# Side-chain swaps in a minibinder against a DUF2703 domain-containing protein

Target, a DUF2703 domain-containing protein: MQISFLYFEGCPNSDSALKLLKEVLSEKNIKDDIDIIKIESQEDAYRYKFLGSPSIHINGKDIEKERRDDEPLYGCRVYKTIDGYSGIPSREMILYAINEALIQ

Starting minibinder: MSELVRAMRDYMEKNGISPDEAVFFIIDEDGVYALRMSDPSKPAEKLPDEEAEYLKKKFNEEKDKVPLQIIERKNGTVAFSLLN

Predicted starting complex, target first:
């Protein structure tokens, strides 16, 4: 599967989100490389369909299915998880997107 | 200083949050939440109803006058933070 991690320089949450992504991929024994993409402008955000930092795309699709049509944004990102709002995706959100990709 | 910015700063000060820390205020159908971006392990805290209504009112009145990062979802949820 194609895996992308998208962030902007200085994002306080990017290291934690990337660490979580790597942990989930390892648990699922997924050996595909992570493409690290630094977003540097609103133009980059449109080009990559970046919804804010950090973002994770699997097979070119944002892991948050309900936001895939949202306006791209060069800025911070807020996730709504089962435990509330967070600056990084939950483990469950990443797992769901991986399982979606494995079925296709 | 606008009343919106003052309200945001007053929340941060009351809760011991550094003025340099990024905080997102999130308005949804249930109320207003504050998310500290520097600690992703802590869930967002819900504001008391009176404070939430004041902040929501000031956001609606002043959002076009204050440099904010604004995130709008199609479901009507809005998150905003001060531009540094």
């Amino acid at each position: 599967m194609q895996i992308s991690f998208l962030y902007f320089e200085g994002c306080p949450n990017s290291d934690s989100a990337l660490k979580l992504l790597k942990e989930v991929l390892s648990e699922k024994n997924i050996k595909d490389d992570i493409d690290i993409i630094k977003i540097e402008s609103q133009e980059d955000a449109y080009r990559y369909k970046f919804l804010g930092s950090p973002s994770i795309h699997i097979n070119g699709k944002d892991i948050e299915k309900e936001r895939r049509d949202d306006e791209p944004l060069y800025g911070c990102r807020v996730y709504k998880t089962i435990d509330g709002y967070s600056g990084i995706p939950s483990r469950e959100m990443i797992l769901y997107a991986i399982n979606e990709a494995l079925i296709q | 200083m606008s009343e919106l910015v003052r309200a945001m700063r007053d929340y941060m000060e009351k809760n011991g949050i550094s003025p340099d820390e990024a905080v997102f205020f999130i308005i949804d159908e249930d109320g207003v939440y504050a998310l500290r971006m520097s600690d992703p392990s802590k869930p967002a805290e819900k504001l008391p109803d009176e404070e939430a209504e004041y902040l929501k009112k000031k956001f609606n009145e002043e959002k076009d006058k204050v440099p904010l990062q604004i995130i709008e979802r199609k479901n009507g949820t809005v998150a905003f933070s001060l531009l540094n």

All structures and binding effects described here are computed rather than measured.

## Ala44 to Lys

Swapping the binder's Ala44 for Lys is predicted to be deleterious. In the starting design, which serves as the reference, this loop alanine rests against target Tyr85 and shares a backbone hydrogen bond with it. Lysine keeps no lasting contact and the binder docks differently, suggesting that a long, charged side chain fits poorly here.

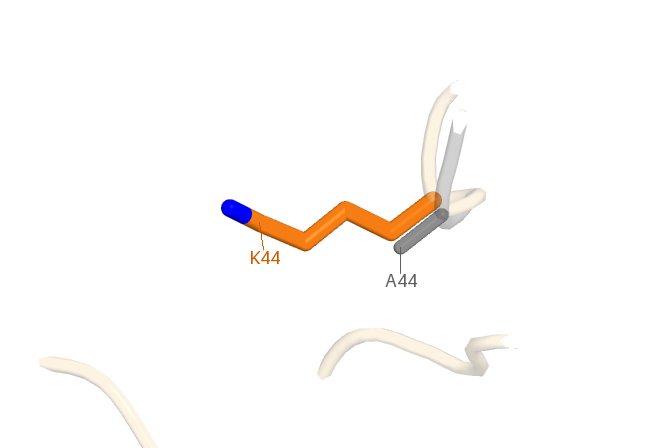
Ala44 to Lys, with the old side chain gray, the new one orange and no target residue (blue in other close-ups) near enough to draw. Each close-up shows one of several predicted models, with close polar atoms joined by dashes; the description keeps to bonds found in a majority of the models.

## Asp28 to Thr, Ala44 to Gln and Arg73 to Met

The calculation disfavors this mutant. In the reference, binder Asp28 and Ala44 both hydrogen-bond to target Tyr85, while Arg73 forms a salt bridge with target Glu64. The mutant cannot be placed reliably, and no single swap can be blamed.

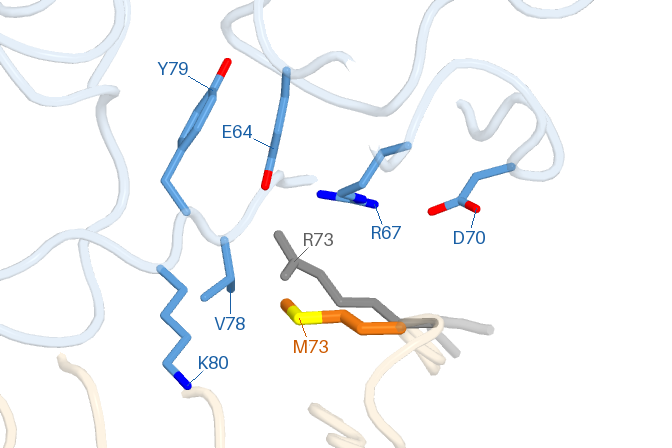
Arg73 to Met, with target Glu64, Arg67, Asp70 and Val78.

## Ser18 to Glu and Asp28 to Leu

These swaps are expected to hurt greatly. Binder Ser18 has no stable contact to lose, whereas leucine cannot reproduce Asp28's hydrogen bond to target Tyr85. That loss is a plausible cause, although the mutant's position is uncertain.

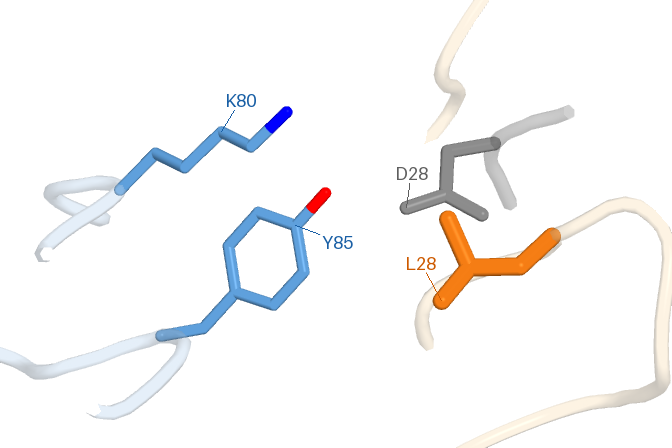
Asp28 to Leu, with target Lys80 and Tyr85.

## Pro43 to Phe, Glu45 to Thr and Ser81 to Ala

This combination is predicted to boost binding and becomes the reference. Binder Pro43 only grazes the target, but phenylalanine's broad ring lies against target Asp83, Gly84 and Ser86. Binder positions 45 and 81 make no lasting contact before or after, so the ring is the likeliest contributor.

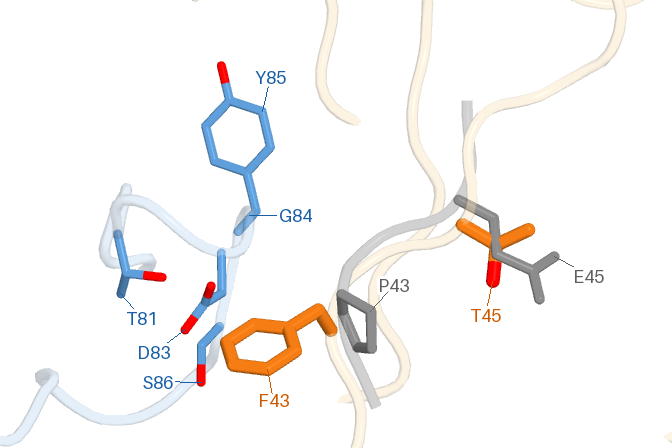
Pro43 to Phe and Glu45 to Thr, with target Asp83, Gly84, Tyr85 and Ser86.

## Thr45 to Glu and Arg73 to Glu

The calculation favors this pair, which is carried forward. On the binder's third strand, Arg73 pairs with target Glu64 but crowds the like-charged target Arg67. Glutamate forms a salt bridge with Arg67 instead, probably outweighing its own proximity to target Asp70. Binder position 45, restored to glutamate, still makes no stable contact.

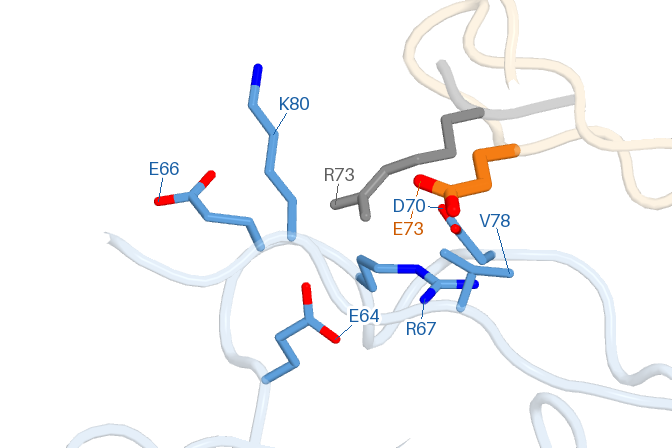
Arg73 to Glu, with target Glu64, Arg67 and Asp70.

## Phe24 to Tyr, Phe43 to Lys and Glu73 to Gln

Together these swaps are predicted to be neutral, and the reference stands. Binder Tyr24 still meets target Cys76, while Lys43 gives up most of the ring's contact. Gln73 trades the salt bridge for a hydrogen bond to the backbone of target Val78. Gains and losses may cancel.

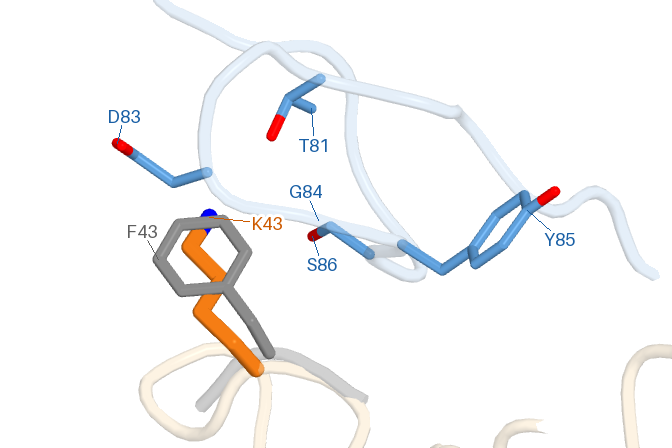
Phe43 to Lys, with target Asp83, Gly84 and Ser86.

## Asp30 to Asn, Met37 to Ile and Glu73 to Asp

Binding is predicted to diminish. Binder Asp73, shorter than glutamate, loses target Arg67, suggesting that reach matters. In a binder loop, Ile37 exchanges methionine's contact with target Gly87 for a backbone hydrogen bond to target Asn13. Position 30 remains unengaged.

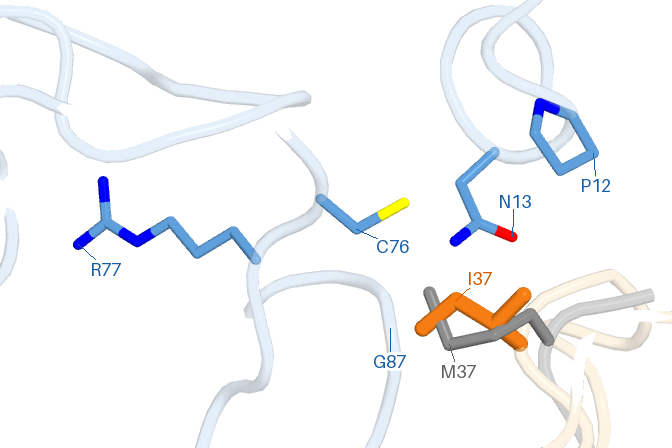
Met37 to Ile, with target Pro12, Asn13 and Gly87.

## Asp30 to Glu and Tyr33 to Ala

This mutant is disfavored by the calculation. Tyr33, on the binder's second strand, leans against target Tyr85, which alanine scarcely reaches. Because neither residue at binder position 30 engages the target, the missing ring is the likelier cause.

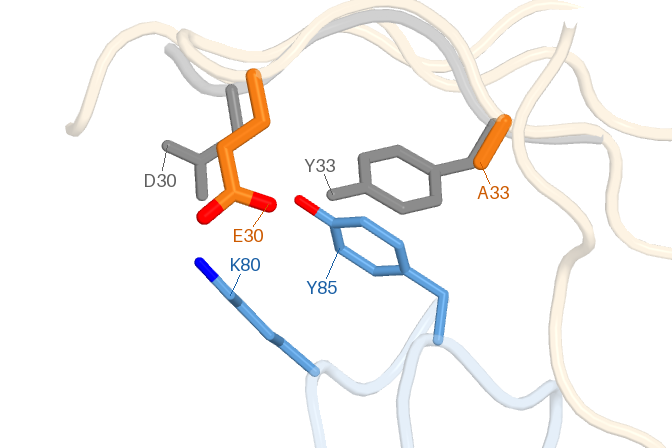
Tyr33 to Ala and Asp30 to Glu, with target Lys80 and Tyr85.

## Ile26 to Leu and Ala44 to Ile

The predicted effect is strongly deleterious. Ile26, on the binder's first strand, normally contacts target Val78 and Tyr85, and Ala44 also adjoins Tyr85. Altered branching or added bulk could spoil this fit, but the mutant's placement is too uncertain to tell.

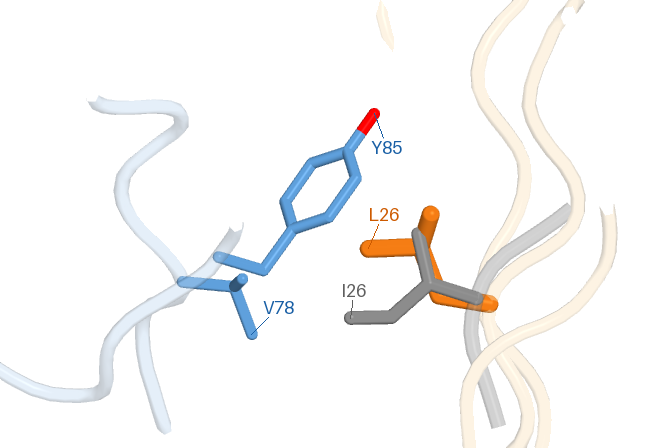
Ile26 to Leu, with target Val78 and Tyr85.

## Phe24 to Tyr and Lys74 to Glu

A large drop in binding is predicted. Binder Lys74 lies along target Asp69 and Asp70, an acidic loop that glutamate fails to engage, probably through repulsion. Binder Tyr24 also loosens its contact with target Cys76, but it appeared in the neutral mutant too, making charge reversal the stronger suspect.

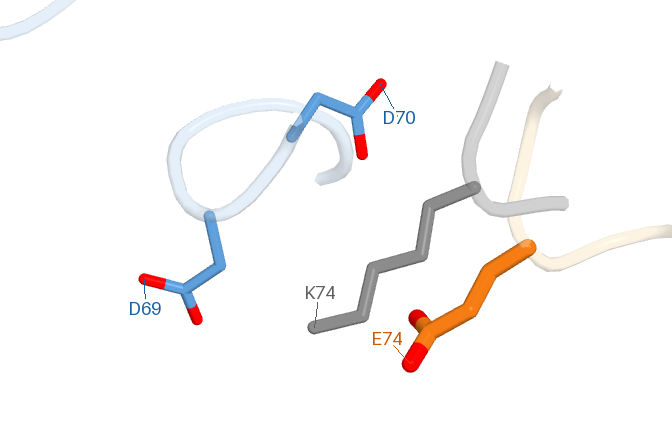
Lys74 to Glu, with target Asp69 and Asp70.

## Asp30 to Ala and Leu35 to Phe

The calculation strongly disfavors these swaps. Leu35, on the binder's second strand, nestles against target Val78, Tyr85 and Ser86. Phenylalanine meets Ser86 and Gly87 instead, and neighboring contacts rearrange, suggesting that the ring is too bulky. Binder position 30 again has no stable contact.

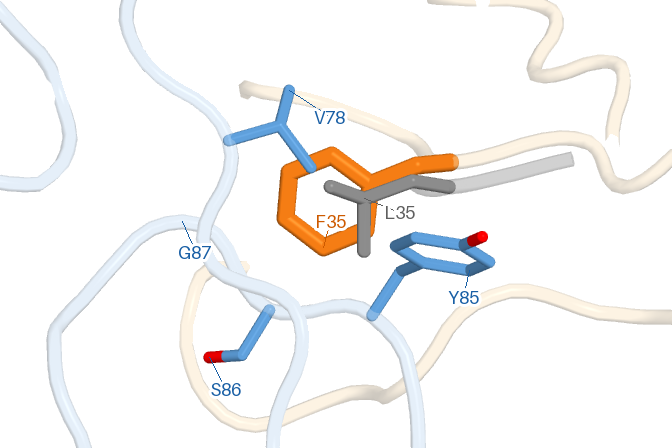
Leu35 to Phe, with target Val78, Tyr85, Ser86 and Gly87.

## Ile71 to Lys

This swap is expected to hurt. Ile71, on the binder's third strand, makes nonpolar contact with target Leu73 and Cys76. Lysine abandons both for a salt bridge with target Asp70, close to the positive Arg67, and binder Glu73 no longer nestles against that arginine. The new bridge apparently cannot repay these costs.

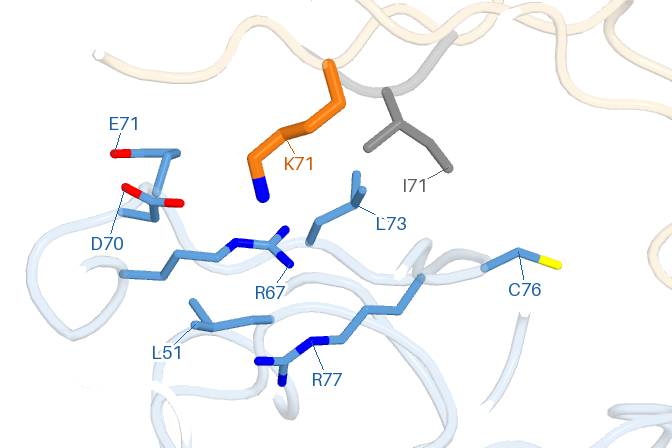
Ile71 to Lys, with target Arg67, Asp70, Leu73 and Cys76.

## Asp28 to Val and Lys74 to Pro

This pair is predicted to be highly deleterious. In the reference, binder Asp28 forms a salt bridge with target Lys80 and hydrogen-bonds to Tyr85, while Lys74 meets the acidic target loop. Neither replacement offers a polar side chain, a possible explanation, though no dependable docked arrangement emerges.

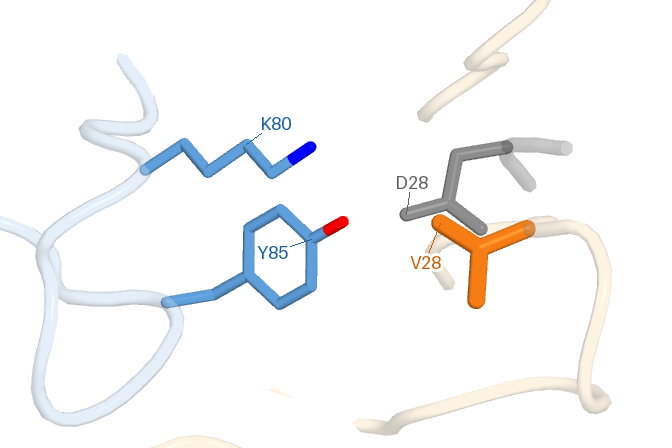
Asp28 to Val, with target Lys80 and Tyr85.

## Glu73 to Met

Methionine is predicted to be beneficial, and this mutant becomes the reference. Binder Met73 gives up the salt bridge but lies against both target Arg67 and Val78, with no negative charge near target Asp70. Binder Lys74 also gains a backbone hydrogen bond to Asp70. A long, uncharged side chain seems to suit this mixed-charge patch.

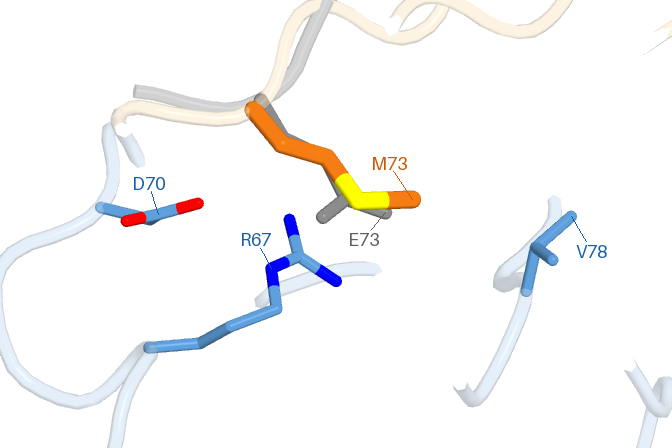
Glu73 to Met, with target Arg67, Asp70 and Val78.

## Thr77 to Ile

Isoleucine is predicted to diminish binding. On the binder's fourth strand, Thr77 only brushes target Tyr85, whereas Ile77 presses against it and Lys80. However, binder Met73 loses target Arg67, and Lys74 exchanges its backbone hydrogen bond to target Asp70 for a salt bridge. The added bulk may disturb the fit elsewhere.

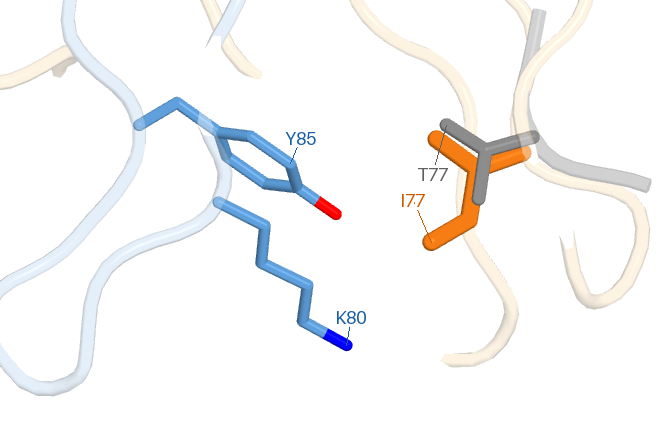
Thr77 to Ile, with target Lys80 and Tyr85.

## Met37 to His and Ala44 to Tyr

These swaps are disfavored by the calculation. Unlike the lightly engaged methionine, binder His37 hydrogen-bonds to target Asn13 and the Arg77 backbone. Binder Tyr44 touches target Gly84 and Tyr85 but lacks alanine's backbone hydrogen bond, and binder Ile26 loses target Val78. Those losses may outweigh the gains.

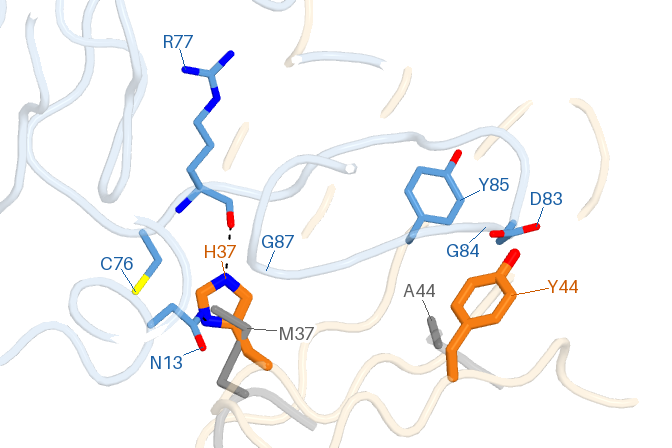
Met37 to His and Ala44 to Tyr, with target Asn13, Arg77, Gly84 and Tyr85.

## Phe43 to Pro and Met73 to Arg

Restoring these starting residues is expected to hurt substantially. Binder Pro43 makes only glancing contact with the loop that phenylalanine covers. Binder Arg73 regains target Glu64 but again puts positive charge beside target Arg67. Both reversals probably contribute.

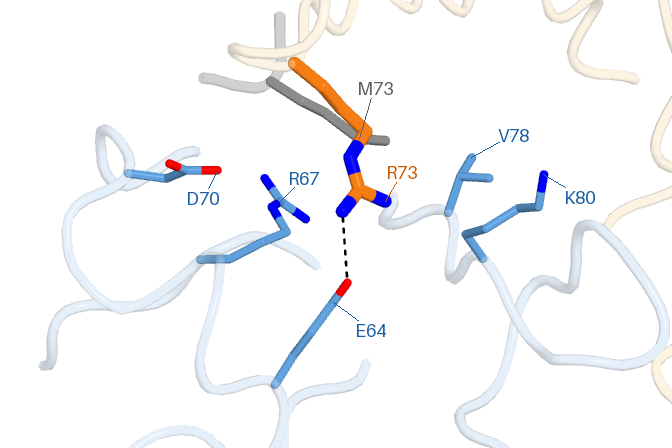
Met73 to Arg, with target Glu64, Arg67, Asp70 and Val78.

## The final design and the target's preferences

The best design overall carries Pro43 to Phe, Arg73 to Met and Ser81 to Ala. It is predicted to bind far better than the start, with a confidently modelled interface.

Final sequence: MSELVRAMRDYMEKNGISPDEAVFFIIDEDGVYALRMSDPSKFAEKLPDEEAEYLKKKFNEEKDKVPLQIIEMKNGTVAFALLN

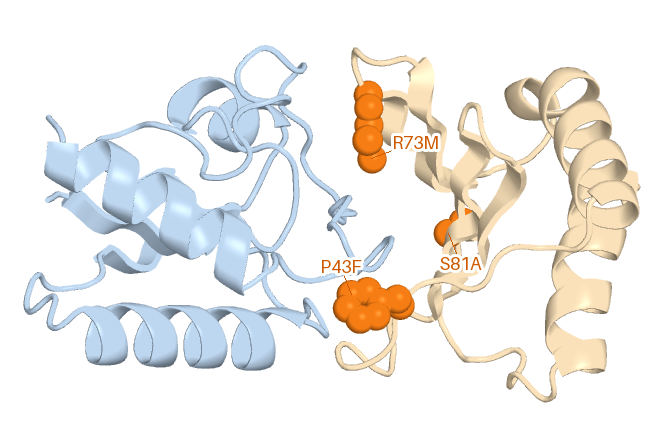
The final complex, with the target pale blue, the binder pale orange and side chains that differ from the start as orange spheres.

The predictions favor a binder that surrounds target Tyr85 with Ile26, aromatic Tyr33, hydrogen-bonding Asp28 and a small Ala44 that permits backbone pairing. Binder Leu35 supplies moderate nonpolar bulk against target Val78, Phe24 meets target Cys76, and Phe43 covers the target loop from Asp83 to Ser86.

Along the binder's third strand and adjoining loop, they favor nonpolar Ile71 against target Leu73, long, uncharged Met73 between target Arg67 and Val78, and positive Lys74 beside target Asp69 and Asp70. Several of these preferences rest on combined swaps and remain tentative.

The calculations argue against extra bulk at binder positions 35, 44 and 77, loss of the carboxylate at 28 or the ring at 33, positive charge at 71 or 73, and negative charge at 74.